Researcher: The target is a YolD-like family protein from Kroppenstedtia pulmonis, possibly one domain of it.

Target sequence: MNLDRFHLSHWKDLSFEERLKALQDLEHHYAKVQGRKPRNVESEKMPGLNYMGYYDPSQDIIKINEDHIKQDDFHYCCVETVIHEGRHAYQEE

Starting nanobody, numbered sequentially like the target: QVQLVESGGGLVQPGRSLRLSCAASGYSSSKYIRAWYRQAPGKQRELVASILSSGDTVYADSVKGRFTISRDNGKNTVYLQMNSLKPEDTAVYYCNVFLSEYWGQGTQVTVSS

Computed backbone of the complex, before any changes:
Amino acid sequence: MNLDRFHLSHWKDLSFEERLKALQDLEHHYAKVQGRKPRNVESEKMPGLNYMGYYDPSQDIIKINEDHIKQDDFHYCCVETVIHEGRHAYQEE
Amino acid sequence: QVQLVESGGGLVQPGRSLRLSCAASGYSSSKYIRAWYRQAPGKQRELVASILSSGDTVYADSVKGRFTISRDNGKNTVYLQMNSLKPEDTAVYYCNVFLSEYWGQGTQVTVSS
């Protein structure tokens, strides 16, 4: 997997949709590593920046705080949230 | 400048254990994901294990139950405890701060009778 997109110098030049696709590709990467099925990664508007994201077992979807994706300084937070919530999805299997 | 130094590799018989260490210098790594990768001859470098800033761990399916990643934030060091080693674990093992471009020279692990 090409990780260059997650360096801040590249990330800041990505559109919202390109950032979301990069996070989706990260989930596919970790799913392959863990031998599990990949989940869809979607954005969701949340009440504040202290909300990271969650795994929704009813929809089988990983949700990331939309405001974290929009803001350059939260790129690493988005990365950790995807990996963390993908781990929760694996625990539900 | 970030430097990563792997150590602890060697030649061991199948079923034995090794513990790899990865010391980081040039910054505190406690808030970043740390990872171990390996590369066997003629193969692509593959992710073996990750440890998140929270302490949560992720393992490749091929090593789950046999390998344990851990960290000592006071020493800026991560470890890979490798138990029940198999010949297919033979590779150069690299550590990395996840998403950094910095890699060490790696440490060779050879599992052979």
């Amino acid at each position: 997997m090409n990780l260059d997109r997650f360096h801040l110098s590249h990330w800041k030049d990505l559109s919202f949709e390109e950032r979301l696709k990069a996070l989706q590709d990260l989930e596919h990467h970790y799913a392959k590593v863990q031998g599990r099925k990949p989940r869809n990664v979607e954005s969701e508007k949340m009440p504040g920046l202290n909300y990271m994201g969650y795994y929704d077992p009813s929809q089988d979807i990983i949700k990331i705080n939309e405001d974290h994706i929009k803001q350059d300084d939260f790129h690493y937070c988005c990365v950790e949230t995807v990996i963390h919530e993908g781990r929760h999805a694996y625990q539900e299997e | 400048q970030v430097q990563l130094v792997e150590s602890g590799g060697g030649l061991v018989q199948p079923g034995r254990s090794l513990r790899l260490s990865c010391a980081a210098s040039g910054y505190s790594s406690s808030k970043y994901i740390r990872a171990w990768y390996r590369q066997a001859p003629g193969k692509q470098r593959e992710l073996v294990a990750s440890i998140l800033s929270s302490g949560d761990t992720v393992y490749a399916d091929s090593v789950k139950g046999r390998f344990t990643i851990s960290r000592d934030n006071g020493k800026n060091t991560v470890y890979l405890q490798m138990n029940s080693l198999k010949p297919e674990d033979t590779a150069v093992y690299y550590c990395n701060v996840f998403l950094s471009e910095y890699w060490g020279q790696g440490t060779q692990v050879t599992v052979s009778s």

Modeller: Every structure and outcome here is predicted by computation, and none is measured.

Researcher: What does T57I/V58L do?

Modeller: It ranks far lower than the starting design. In the binder's CDR2, T57 makes a backbone hydrogen bond to target R87, and V58 rests against target Y30 and Q34. The variant has no reliable pose, so neither substitution can be singled out.

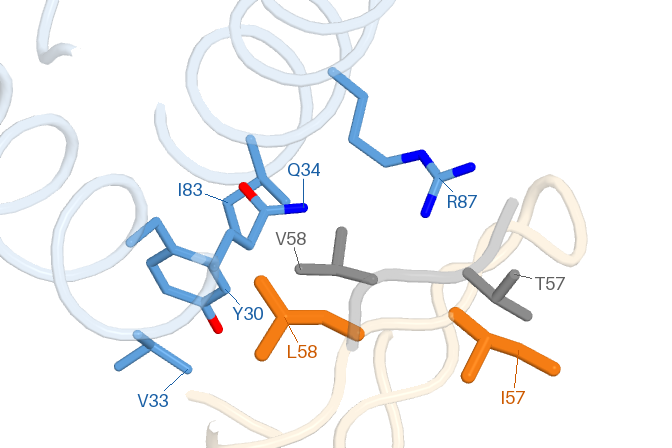
T57I/V58L near target Y30, Q34 and R87, with old side chains gray, new ones orange and target residues blue. Only one of the repeated predictions is pictured each time, with dashes for its possible hydrogen bonds; the discussion ignores those that don't recur across predictions.

Researcher: And S53H/L99Y/S100R?

Modeller: That is predicted to be very damaging. Binder S53 hydrogen-bonds to target E80, while L99 in CDR3 packs against target L3, F6, Y76 and V79. S100 only grazes target H7. All three replacements are larger and may crowd the interface, though their placement is uncertain.

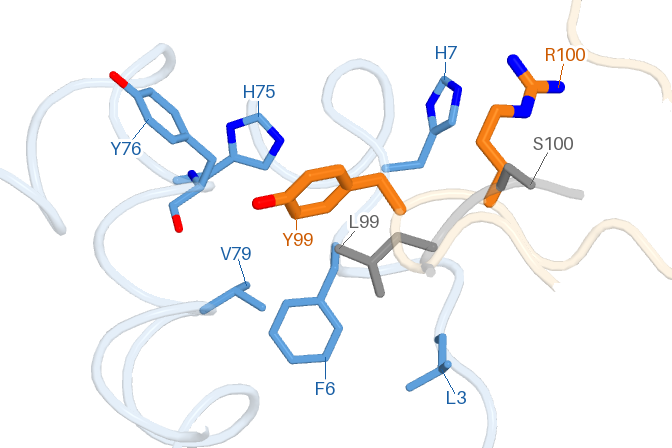
L99Y/S100R beside target L3, F6, H7 and Y76.

Researcher: How does K31F/L52R/D56W fare?

Modeller: It ranks much lower, with no dependable pose. Binder K31 is peripheral, but L52 packs on target I83 and H84, and D56 hydrogen-bonds to target H84 and forms a salt bridge with target R87. Removing an acid and adding arginine near R87 plausibly spoils the charge match.

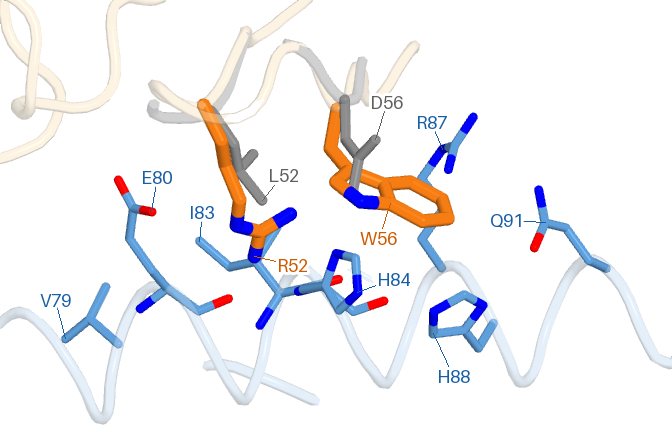
L52R/D56W laid onto the earlier pose, near target I83, H84 and R87.

Researcher: What about S29V/S54N/D56Y?

Modeller: The trial ranks lower, and its pose is unresolved. Binder S29 and S54 have no steady target contact, so suspicion falls on position 56, where tyrosine cannot keep the salt bridge.

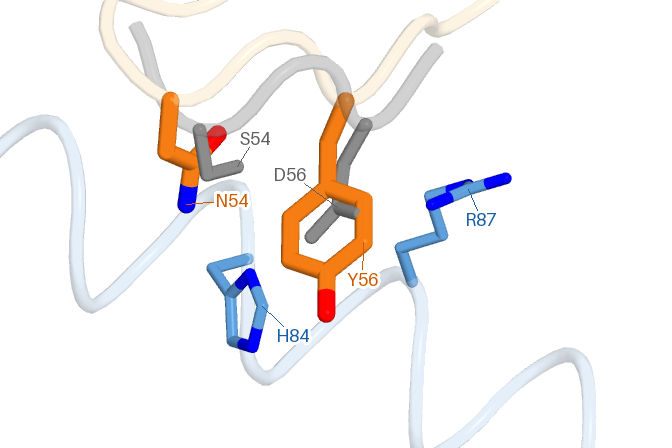
S54N/D56Y with target H84 and R87.

Researcher: And S54N/D56Y by themselves?

Modeller: They too are predicted to be damaging, again without a trustworthy pose. The loss therefore does not need S29V, although these two remain unseparated.

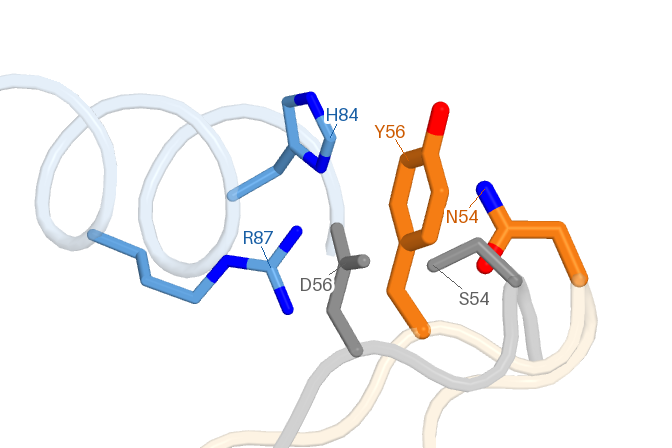
S54N/D56Y near target H84 and R87.

Researcher: What happens with L52R/L99G/S100R?

Modeller: It ranks far below the incumbent, and the binder cannot be placed reliably. Two leucines that cover nonpolar target surface give way to a charge and a flexible glycine, which may explain the drop.

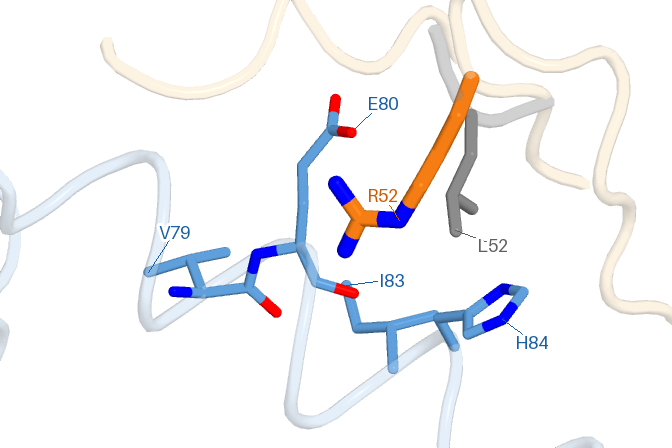
L52R laid onto the earlier pose, beside target E80, I83 and H84.

Researcher: How about Y59M/L99T?

Modeller: This pair is predicted to be tolerated, ranking about level, and the incumbent stays. Binder position 59 hardly touches the target either way. T99 still packs on target F6 but loses leucine's other packing and its backbone bond to target H7, so those contacts appear dispensable here.

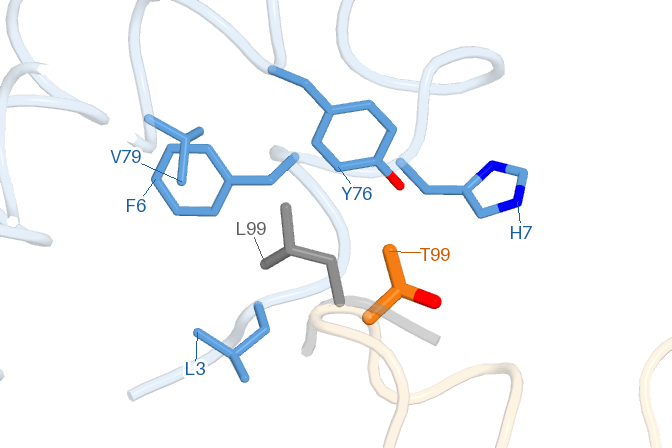
L99T among target L3, F6, H7, Y76 and V79.

Researcher: What does Y32V/L52M/F98S give?

Modeller: It ranks far lower, with no credible pose. Binder Y32 in CDR1 lies against target Y76, and F98 in CDR3 against target L3, L26, Y30 and V79. Replacing both rings with small residues while altering L52 may strip away too much packing.

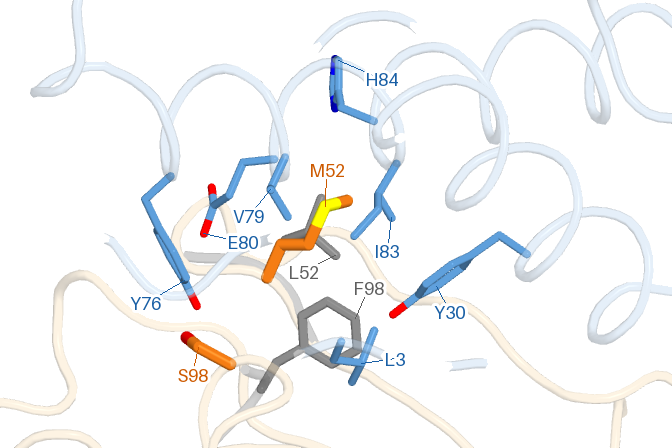
L52M/F98S laid onto the earlier pose, near target Y30, V79 and I83.

Researcher: And I33W/L99M?

Modeller: The pair is predicted to be damaging. Binder I33 makes a backbone hydrogen bond to target Y76 and packs on target E80. Tryptophan may be too bulky there, but the pose is uncertain and L99M could contribute.

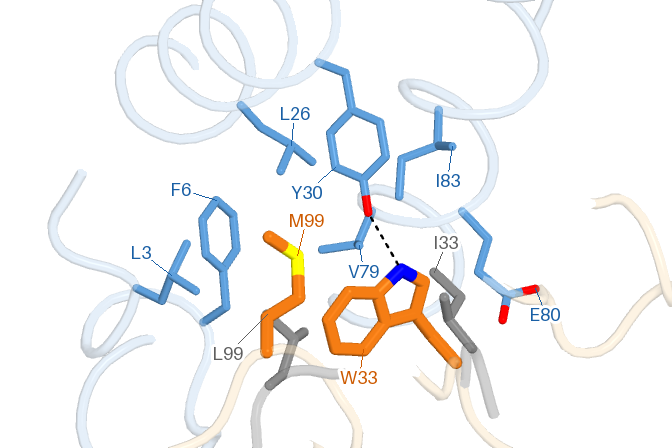
I33W/L99M near target F6, V79, E80 and I83.

Researcher: What of L52R/D56Y?

Modeller: It ranks much lower and settles into no reliable pose. D56Y appeared earlier in milder losses, whereas every trial containing L52R has fallen steeply. That suggests arginine suits the patch at target I83 and H84 poorly, though it never appears alone.

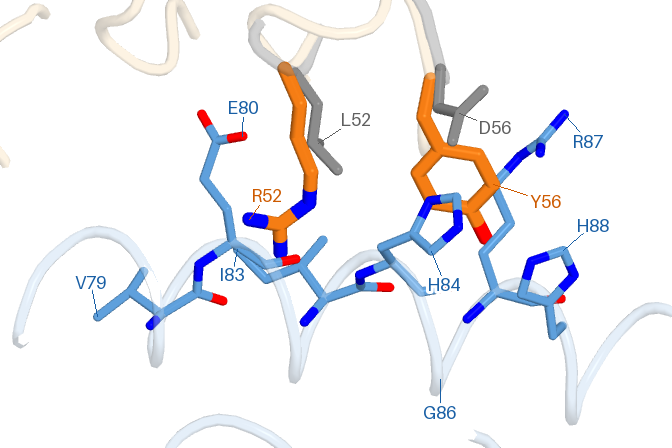
L52R/D56Y laid onto the earlier pose, beside target I83, H84 and R87.

Researcher: How does S53K/Y59T/L99Y do?

Modeller: It ranks lower. Lysine could in principle pair with target E80, but serine's short hydrogen bond may fit better. With three substitutions and no firm pose, the cause stays open.

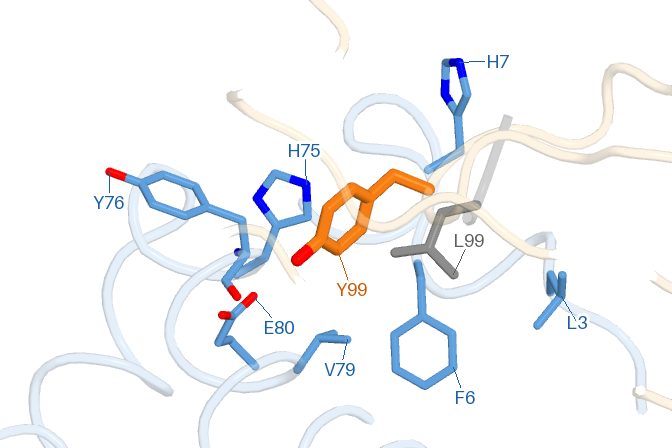
L99Y near target L3, F6, Y76 and V79.

Researcher: What about D56E/S100T?

Modeller: That is predicted to be advantageous and becomes the incumbent. Binder E56 keeps the hydrogen bond to target H84 and the salt bridge to target R87, and adds packing on H84, presumably through its extra methylene. T100 still only brushes target H7, and binder L99 loses its backbone bond there. The contacts point toward E56 without isolating it.

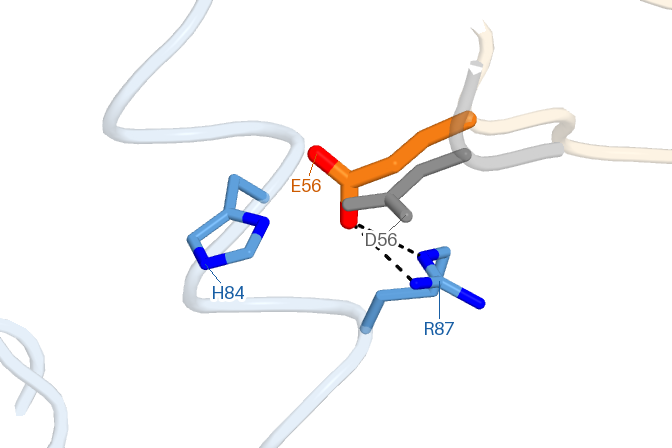
D56E beside target H84 and R87.

Researcher: And E56S/T100S?

Modeller: It ranks below the new incumbent. Binder S56 scarcely reaches target H84 and loses R87, while position 100 remains marginal. Although binder L52 gains packing on H84, the result supports keeping an acid at 56.

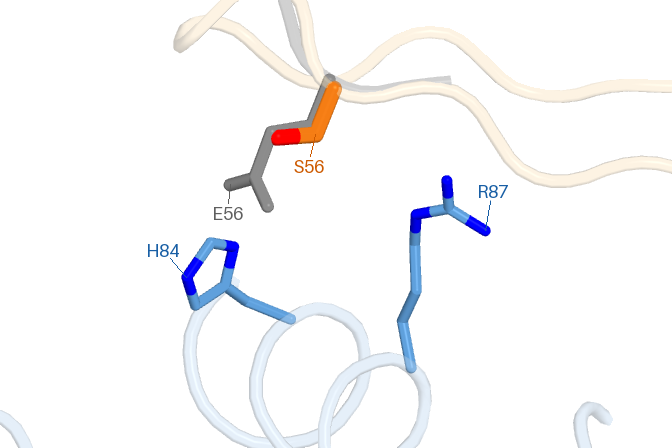
E56S with target H84 and R87.

Researcher: What does R34N/S50T do?

Modeller: It ranks higher, and both substitutions carry forward. Binder position 34 has no steady target contact before or after. In CDR2, T50 hydrogen-bonds to and packs on target Y30, just as serine does, so the contacts do not explain the gain.

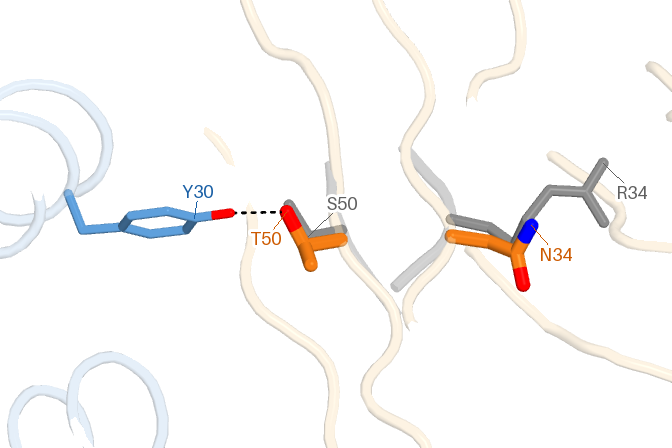
R34N/S50T with target Y30.

Researcher: How does F98V/L99P fare?

Modeller: It is predicted to be severely damaging. In the incumbent, binder F98 packs on target L26, Y30, V79 and I83 and makes a backbone hydrogen bond to target Y76. V98 holds no steady contact, and P99 keeps target F6 and V79 but loses L3. Binder I33 also trades its hold on Y76 for packing on V79, and binder E101 approaches the like-charged target D4. The substitutions may distort CDR3 and unseat its neighbours.

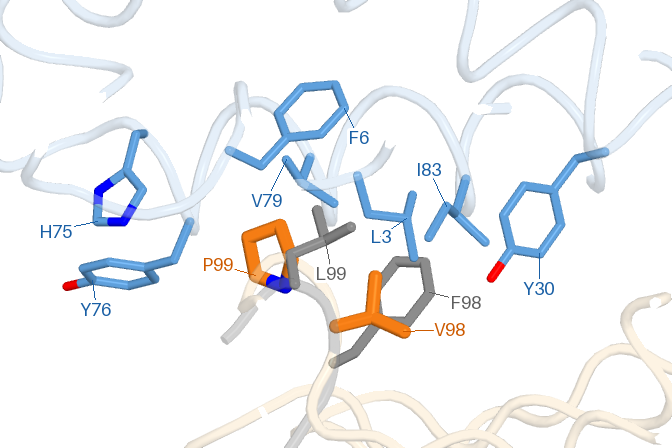
F98V/L99P near target F6, Y30, Y76 and V79.

Researcher: And I33N/L99V?

Modeller: That ranks far lower, without a convincing pose. Asparagine puts a polar group where binder I33 packs on target Y76 and E80. Since valine resembles the threonine tolerated earlier at 99, I33N seems the likelier cause.

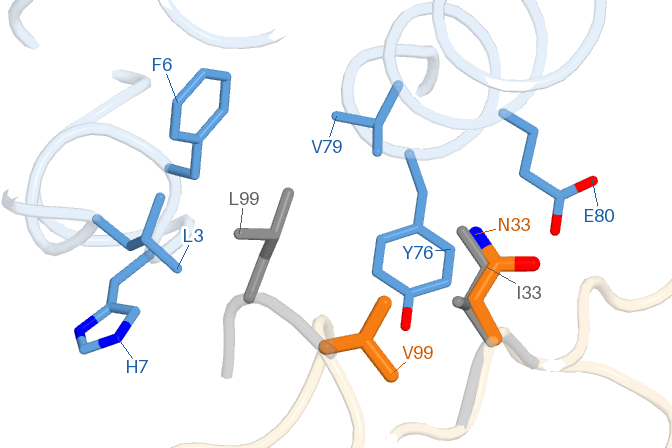
I33N/L99V laid onto the earlier pose, near target F6, Y76 and E80.

Researcher: What happens with T50S/T100S?

Modeller: Restoring both serines is predicted to be damaging. Their contacts with target Y30 and H7 are unchanged, and binder L52 and V58 even gain packing on target E80 and R87, respectively. At least one threonine appears to help, for reasons the contacts do not show.

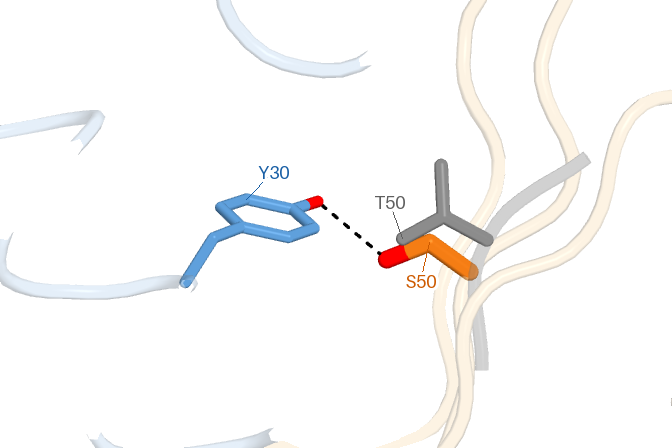
T50S beside target Y30.

Researcher: What about S28T/T57D/F98L?

Modeller: It ranks higher and takes over as the incumbent. Binder D57 keeps the backbone bond to target R87 and adds a salt bridge, placing a second acid at that arginine. L98 retains the backbone bond to target Y76 but loses phenylalanine's packing, and position 28 makes no steady contact. The new charge pair is a plausible source of the gain, though it is not isolated.

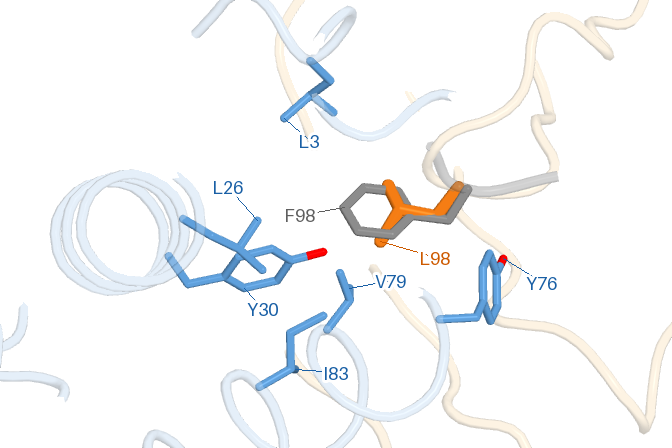
F98L among target L26, Y30, Y76, V79 and I83.

Researcher: And T50V/V97Y?

Modeller: It ranks far lower, with the pose in doubt. Valine lacks the hydroxyl that binder T50 can offer target Y30, and tyrosine adds bulk in CDR3 where V97 only skims target Y76. Either could be responsible.

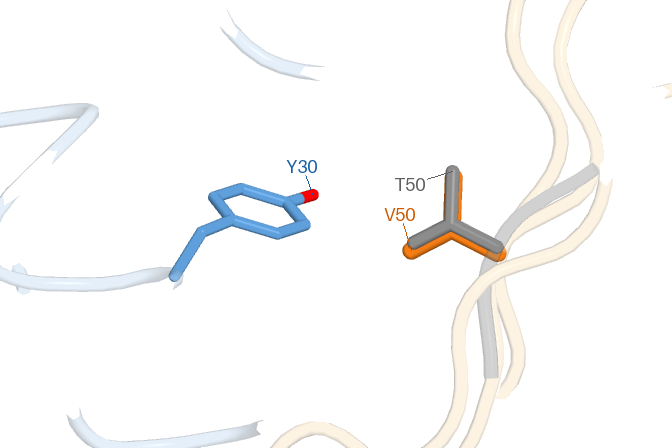
T50V next to target Y30.

Researcher: Which design is best overall?

Modeller: The one carrying S28T/R34N/S50T/D56E/T57D/F98L/S100T. It ranks far higher than the start, and its predicted interface is moderately confident.

Final sequence: QVQLVESGGGLVQPGRSLRLSCAASGYTSSKYINAWYRQAPGKQRELVATILSSGEDVYADSVKGRFTISRDNGKNTVYLQMNSLKPEDTAVYYCNVLLTEYWGQGTQVTVSS

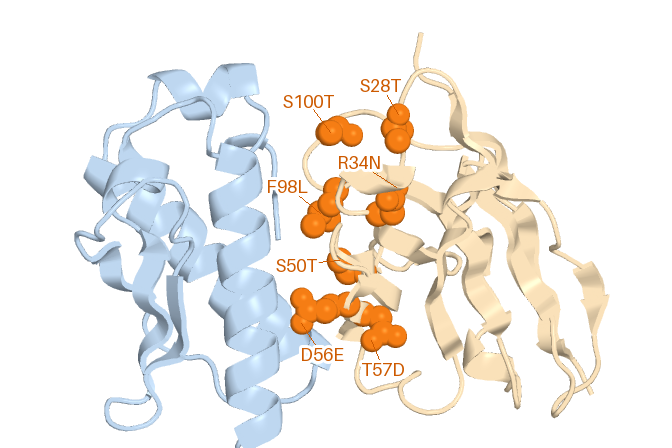
The final complex, with the target pale blue, the binder pale orange and side chains differing from the start as orange spheres.

Researcher: What does this target want from a binder?

Modeller: The predictions favor acids facing its helical H84 and R87, supplied by binder E56 and D57. They favor small hydroxyl residues at binder 50 and 53, for target Y30 and E80. Nonpolar packing surrounds these bonds: binder Y32 and I33 at target Y76, L52 at target I83 and H84, framework L47 and CDR2 V58 at target Y30, and L99 at target L3, F6, Y76 and V79. Backbone bonds join binder 33 and 98 to target Y76, and binder D61 to target V33.

Binder 98 can take leucine, and 99 tolerates threonine in one pairing. The predictions disfavor designs with arginine at 52, no acid at 56, large residues at 53, tryptophan or asparagine at 33, or glycine, proline or tyrosine at 99. Every trial combines substitutions, so each single-position preference remains an inference.